Q: Which surface of the target, a bacterial transposase, does this nanobody cover? Numbering runs sequentially along each chain, not by an antibody scheme.

Target: MDFEIISDITNIEIIAIGTGIRNRERLQKQYGKGKWRKLKGIAQVQLPNGIVRLAEVHWYEAHGIGKKEFKLKLPFLD

Starting nanobody: QWQLVESGGGLVQAGGSLRLSCTASGFTISSVLMGWYRQTAGNEREWVAMISVGGRTRYADSVEGRFTISRDNAKNTVYLQMNSLKPEDTAVYYCAAFYVNFPRYTTETYWGQGTPVTVSS

Co-folded model of the target and the binder:
Amino acid sequence: MDFEIISDITNIEIIAIGTGIRNRERLQKQYGKGKWRKLKGIAQVQLPNGIVRLAEVHWYEAHGIGKKEFKLKLPFLD
Amino acid sequence: QWQLVESGGGLVQAGGSLRLSCTASGFTISSVLMGWYRQTAGNEREWVAMISVGGRTRYADSVEGRFTISRDNAKNTVYLQMNSLKPEDTAVYYCAAFYVNFPRYTTETYWGQGTPVTVSS
Repeated sequence: MDFEIISDITNIEIIAIGTGIRNRERLQKQYGKGKWRKLKGIAQVQLPNGIVRLAEVHWYEAHGIGKKEFKLKLPFLD
Repeated sequence: QWQLVESGGGLVQAGGSLRLSCTASGFTISSVLMGWYRQTAGNEREWVAMISVGGRTRYADSVEGRFTISRDNAKNTVYLQMNSLKPEDTAVYYCAAFYVNFPRYTTETYWGQGTPVTVSS
């Protein structure tokens, strides 16, 4: 589902680190070496046609590289 | 009570410019997600532009490069600068605010009354 995160992300939690990330090797090859983490949080997202919903989102993050590969998690919270 | 009041609509020739304003009362515009929508008779409201709490902006493909959303926190006002106007931009333009109640995980949408824009050939 196409979406854009359009608010700050709140209720941020780490859900996997290091070897707990199944895609760690790919992330390092694609974006660079780092201490990769998988996180989740809550944000407003914009869907096609401008519809705004509240959702849980997941992403990967490493210091010095930033947040990558945001995923929308269903169901919507609102 | 939360209110949004749009102004600045009117009649303009194709190729011209207009600046819409949306003044809020009852809340601070920088604390919520704000947007502009437009509607023609018999159709659903169409998204035009969005400005986030952090100030990031997004635009519908049909207006990108021609329209600019901005805000003035001192006046509690959101603007839509519309340049290079086309007859197909003719619509009633609405300001929207998207409030999130985090304890309840609910979203409430507030709309202004609308300001009509007519673009003539």

A: It covers strands bearing target I42, Q44, Q46, V52 and L54, and loops bearing E4, I6, L77 and D78. All structures and outcomes here are computed, not measured.

Q: The first round is F98M in the binder's CDR3, where F98 rests against target V52. How does it affect the favourability of binding?

A: Predicted favourability drops sharply. The complex cannot be modelled reliably, but flexible methionine may be a poor substitute for a flat ring.

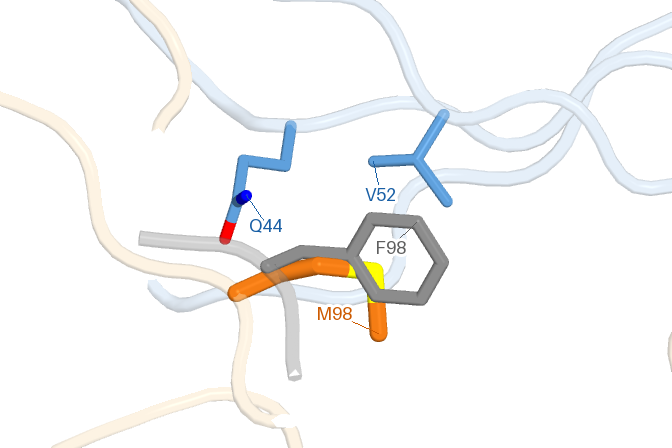
F98M beside target Q44 and V52, with the old side chain gray, the new one orange and target residues blue. Only one of the repeated predictions is pictured each time, with dashes for its possible hydrogen bonds; only those that persist from model to model count as bonds in the text.

Q: Would F98L, at that same contact with target V52, give me a better binder?

A: No, a worse one is predicted, again without a dependable structure. Leucine is hydrophobic too, so that property alone seems insufficient.

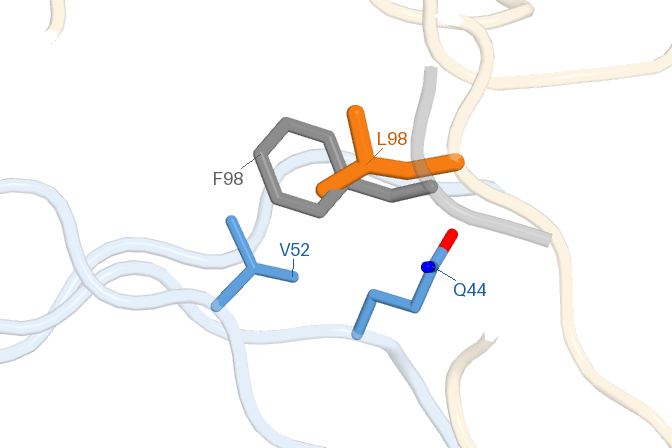
F98L beside target Q44 and V52.

Q: R56 in CDR2 grazes target I5. Is R56Y likely to hurt the interaction?

A: Yes, it is expected to. The binder's placement becomes uncertain, and so light an original contact does not explain the loss.

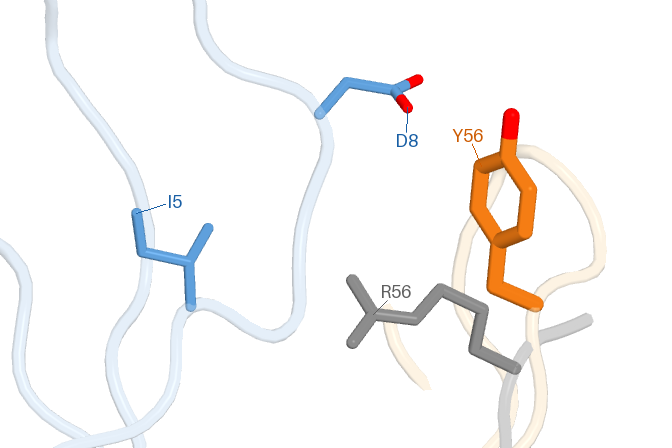
R56Y with target I5 and D8.

Q: What happens to binding when F98V replaces the ring against target V52?

A: It is computed to become far less favourable, with no trustworthy arrangement of the chains. Short, branched valine probably cannot fill the ring's space.

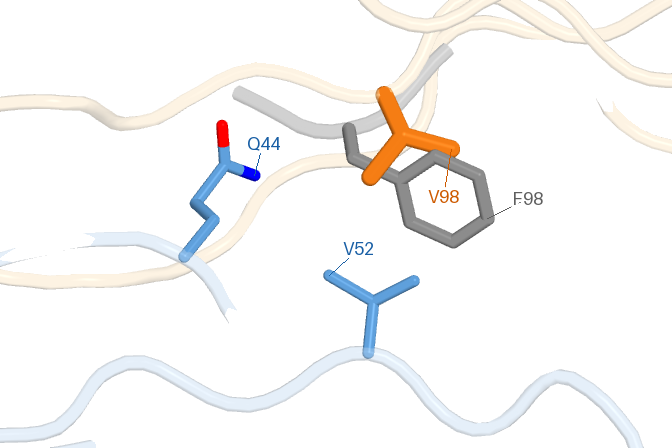
F98V beside target Q44 and V52.

Q: S52 in CDR2 only brushes target I6. Would ordering S52L get me a better binder?

A: Yes, by prediction, and it becomes the incumbent, the design that later mutations build on. Leucine settles against I6, plausibly giving that hydrophobic side chain cover that small, polar serine cannot.

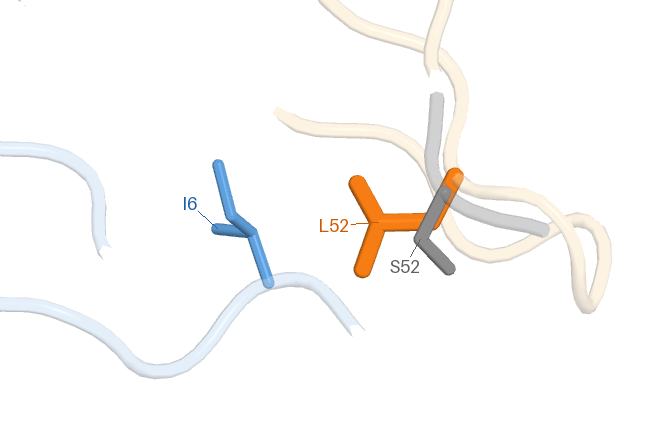
S52L with target I6.

Q: L33 in CDR1 now contacts target I6 and V52. Is L33V likely to hurt?

A: No, it is predicted to help greatly, and it joins S52L in the incumbent. V33 keeps only I6, but binder Y37 gains packing against target G50, and binder M50 against target I6 and Q46. The smaller residue may let its neighbours sit closer to the target.

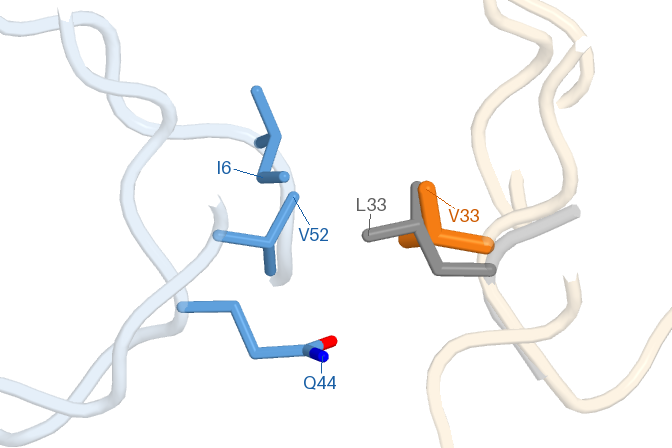
L33V with target I6, Q44 and V52.

Q: In CDR3, Y99 has no lasting target contact, while Y105 lies against target I42, L54 and L77. How does Y99E+Y105R affect binding?

A: Predicted favourability rises, and the incumbent takes both. E99 also lacks a steady partner, R105 keeps I42 and L77, and binder F98 loses a backbone hydrogen bond to target Q44. These contacts do not explain the gain, and neither mutation can be credited alone.

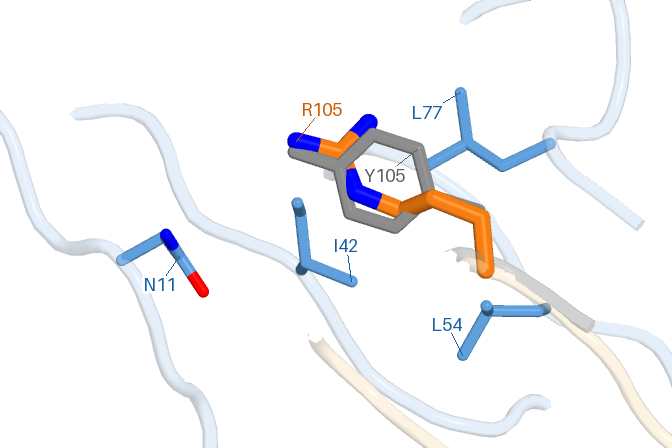
Y105R with target N11, I42, L54 and L77.

Q: F102 in CDR3 nestles among target T10, I42, A43 and L54. Would F102H improve the binder?

A: No, it is modelled as worse. Histidine merely skims T10, suggesting that a smaller, polar ring suits this mostly nonpolar patch poorly.

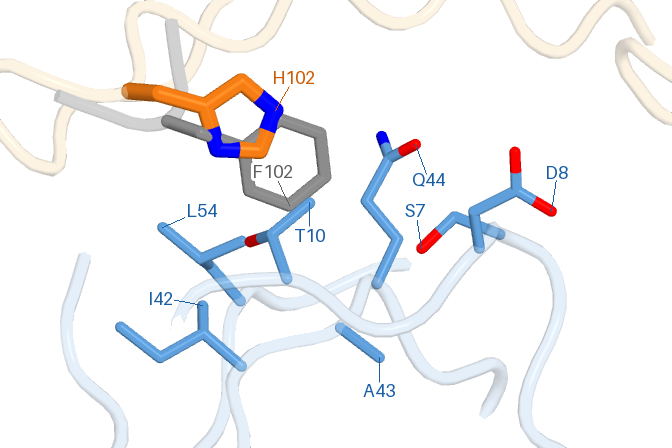
F102H with target T10, I42, A43, L54 and nearby residues.

Q: Is L52F, enlarging the side chain against target I6, likely to do harm?

A: Yes, predicted binding weakens. F52 still meets I6 and binder F98 regains its backbone hydrogen bond to target Q44, but binder M50 loses I6. The ring may crowd its neighbour away.

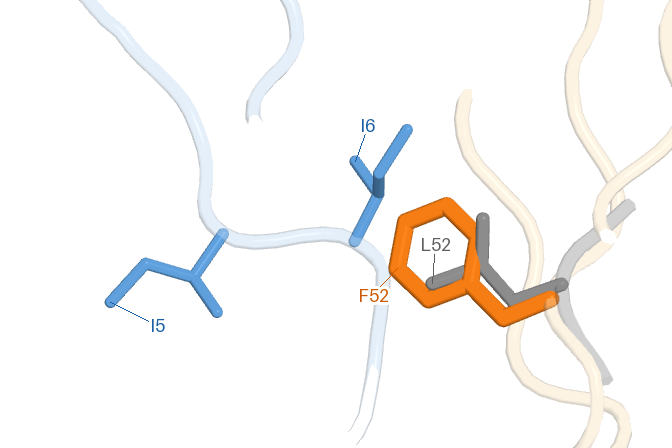
L52F with target I5 and I6.

Q: Binder V33 and L52 both touch target I6. What does V33F+L52S do to favourability?

A: The prediction is a steep fall, with no reliable complex. Bulk at 33 and lost cover at 52 could both contribute, but this round cannot separate them.

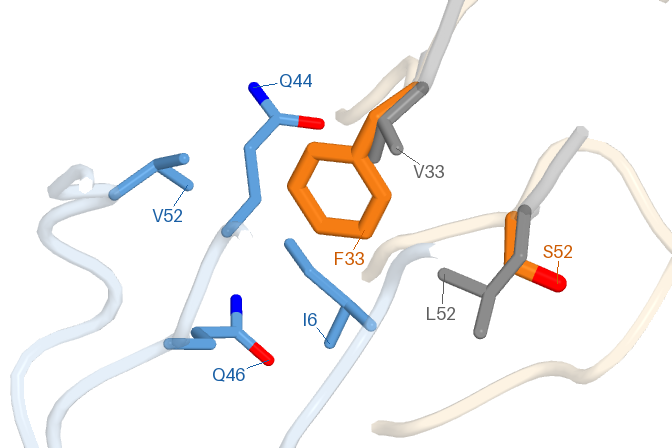
V33F+L52S with target I6, Q44, Q46 and V52.

Q: Binder R105 lies along target I42 and L77. Would R105H be a better binder to order?

A: No, an equivalent one is predicted, so R105 stays. Histidine keeps both contacts and adds target L54, while binder W47 gains a backbone hydrogen bond to target N49. Extra contacts need not bring an advantage.

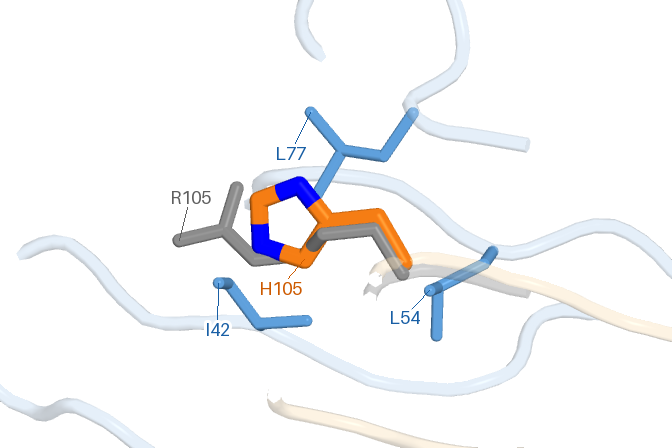
R105H with target I42, L54 and L77.

Q: V100 in CDR3 sits against target Q44 and L54. Would V100I hurt?

A: Yes, binding is expected to suffer. Isoleucine touches the same residues, so the contacts offer no explanation, though space may be tight.

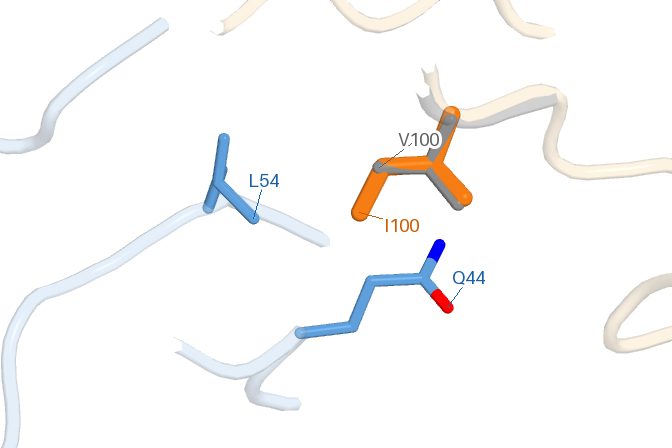
V100I with target Q44 and L54.

Q: How does binding respond to F102L, which removes the ring from target T10, I42, A43 and L54?

A: Computed favourability goes down. Leucine holds T10 and L54 but loses I42 and A43, probably because it cannot span the patch.

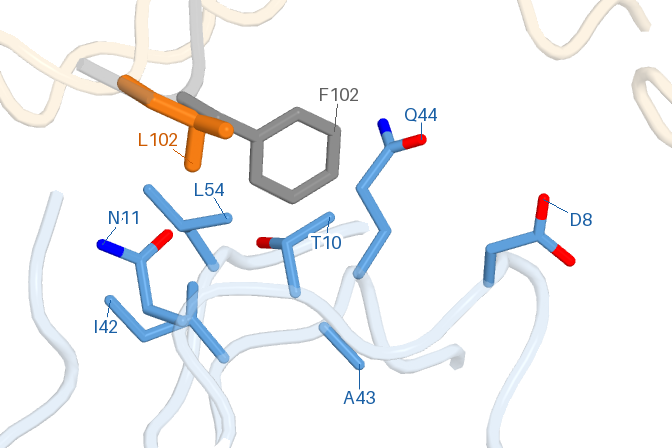
F102L with target T10, I42, A43, L54 and nearby residues.

Q: R58 in CDR2 leans on target E4 and hydrogen bonds to target Q46. Would R58Y give a better binder?

A: No, a far worse one is predicted, and its placement is unresolved. Tyrosine presumably cannot reproduce arginine's flexible reach to Q46 or its positive charge beside acidic E4.

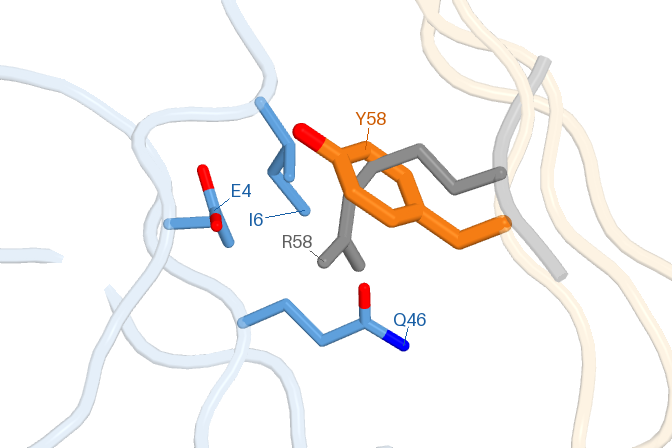
R58Y with target E4, I6 and Q46.

Q: M50 in CDR2 touches target I6 and Q46, and binder F102 covers target T10, I42, A43 and L54. Is M50F+F102Y likely to hurt?

A: No, predicted binding stays about the same, and the incumbent stands. F50 adds target G50 and V52, while Y102 keeps only I42 and L54. Binder W47 gains a backbone hydrogen bond to target N49, and binder R58 a salt bridge to target E4. Gains and losses may cancel, or both mutations may be nearly neutral.

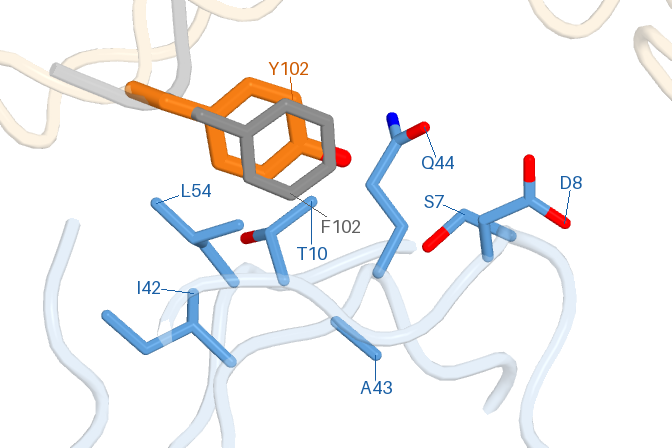
F102Y with target T10, I42, A43, L54 and nearby residues.

Q: M50F+L52S changes two binder residues touching target I6, the first also touching Q46. How is favourability affected?

A: It is predicted to fall a long way. F50 keeps its partners and adds target V52, but S52 hardly reaches I6. Binder F98 regains its backbone bond to target Q44, while binder R56 loses a salt bridge to target E4 and binder F102 loses target A43. Other rounds point to the missing leucine, though it is not isolated here.

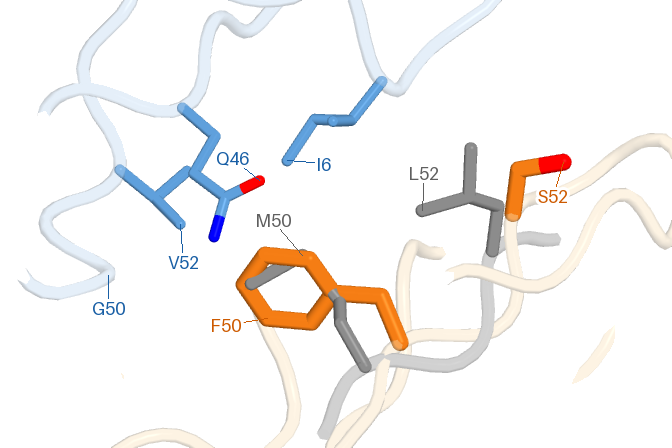
M50F+L52S with target I6, Q46, G50 and V52.

Q: Would L52G, removing the side chain against target I6, give me a better binder?

A: No, a much worse one is expected. Glycine scarcely meets I6, and binder Y37 loses its packing against target G50. Binder V33 and V53 reach target S7, and V53 forms a backbone hydrogen bond with I6, but these apparently cannot replace leucine's hydrophobic cover.

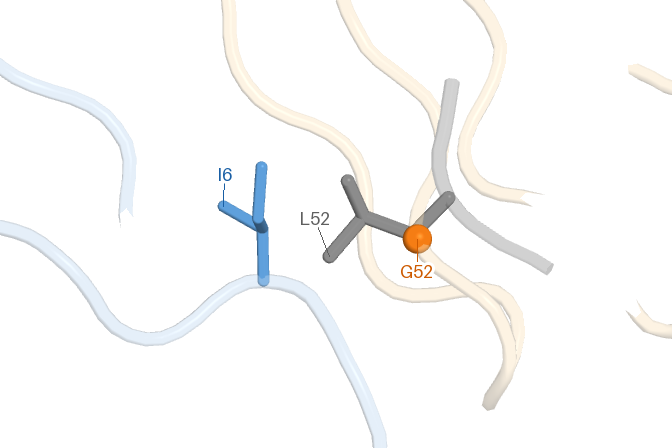
L52G with target I6.

Q: Is R105Q likely to hurt, given the arginine's contacts with target I42 and L77?

A: No, the modelled interaction is about as good, and the incumbent remains. Glutamine keeps L77 and trades I42 for target L54, suggesting that positive charge is dispensable here.

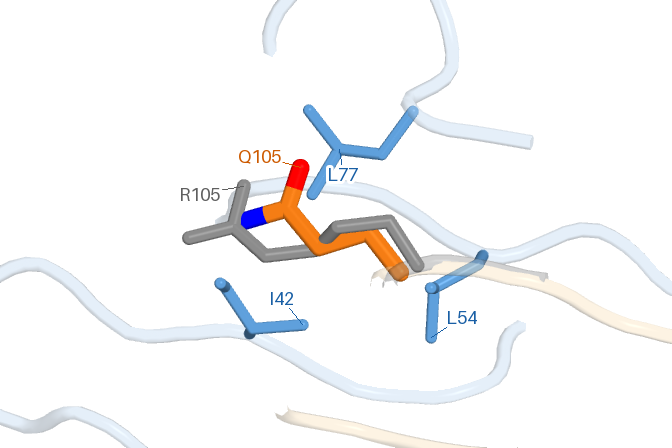
R105Q with target I42, L54 and L77.

Q: Which design comes out best overall?

A: The one carrying L33V+S52L+Y99E+Y105R, which has a confidently modelled interface and is predicted to bind far better than the start.

Its sequence: QWQLVESGGGLVQAGGSLRLSCTASGFTISSVVMGWYRQTAGNEREWVAMILVGGRTRYADSVEGRFTISRDNAKNTVYLQMNSLKPEDTAVYYCAAFEVNFPRRTTETYWGQGTPVTVSS

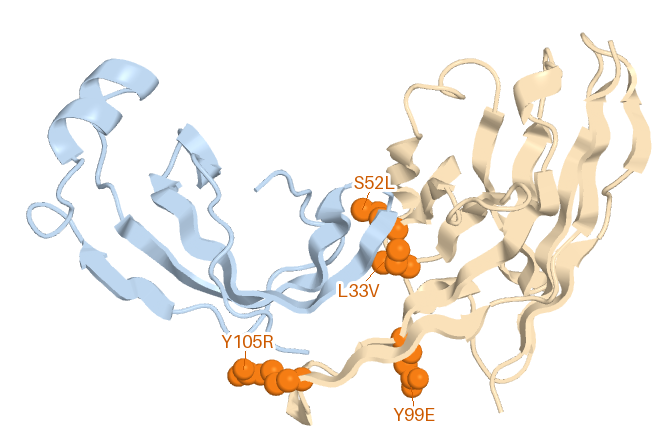
The whole final complex, with the target pale blue, the binder pale orange and side chains that differ from the start as orange spheres.

Q: What does this target want from a binder?

A: The predictions favour hydrophobic side chains of well-matched size around target I6: valine at binder 33 and leucine at 52, alongside M50. Across the strands they favour phenylalanine at binder 98 against target V52, valine at 100 against target Q44 and L54, and a broad aromatic ring at 102 over target I42 and L54.

They also favour arginine at binder 56 and 58, beside target E4 and hydrogen bonding to the target's I5 backbone and Q46 respectively. Binder 105 is permissive, with arginine, histidine and glutamine faring alike. Framework Y37 and W47 meet target G50, and binder T107 hydrogen bonds to target D78, though no round varies them.

The predictions argue against aliphatic replacements for the binder's F98, leucine or histidine at 102, tyrosine at 56 or 58, extra bulk at 33 or 100, and either a tiny residue or phenylalanine at 52.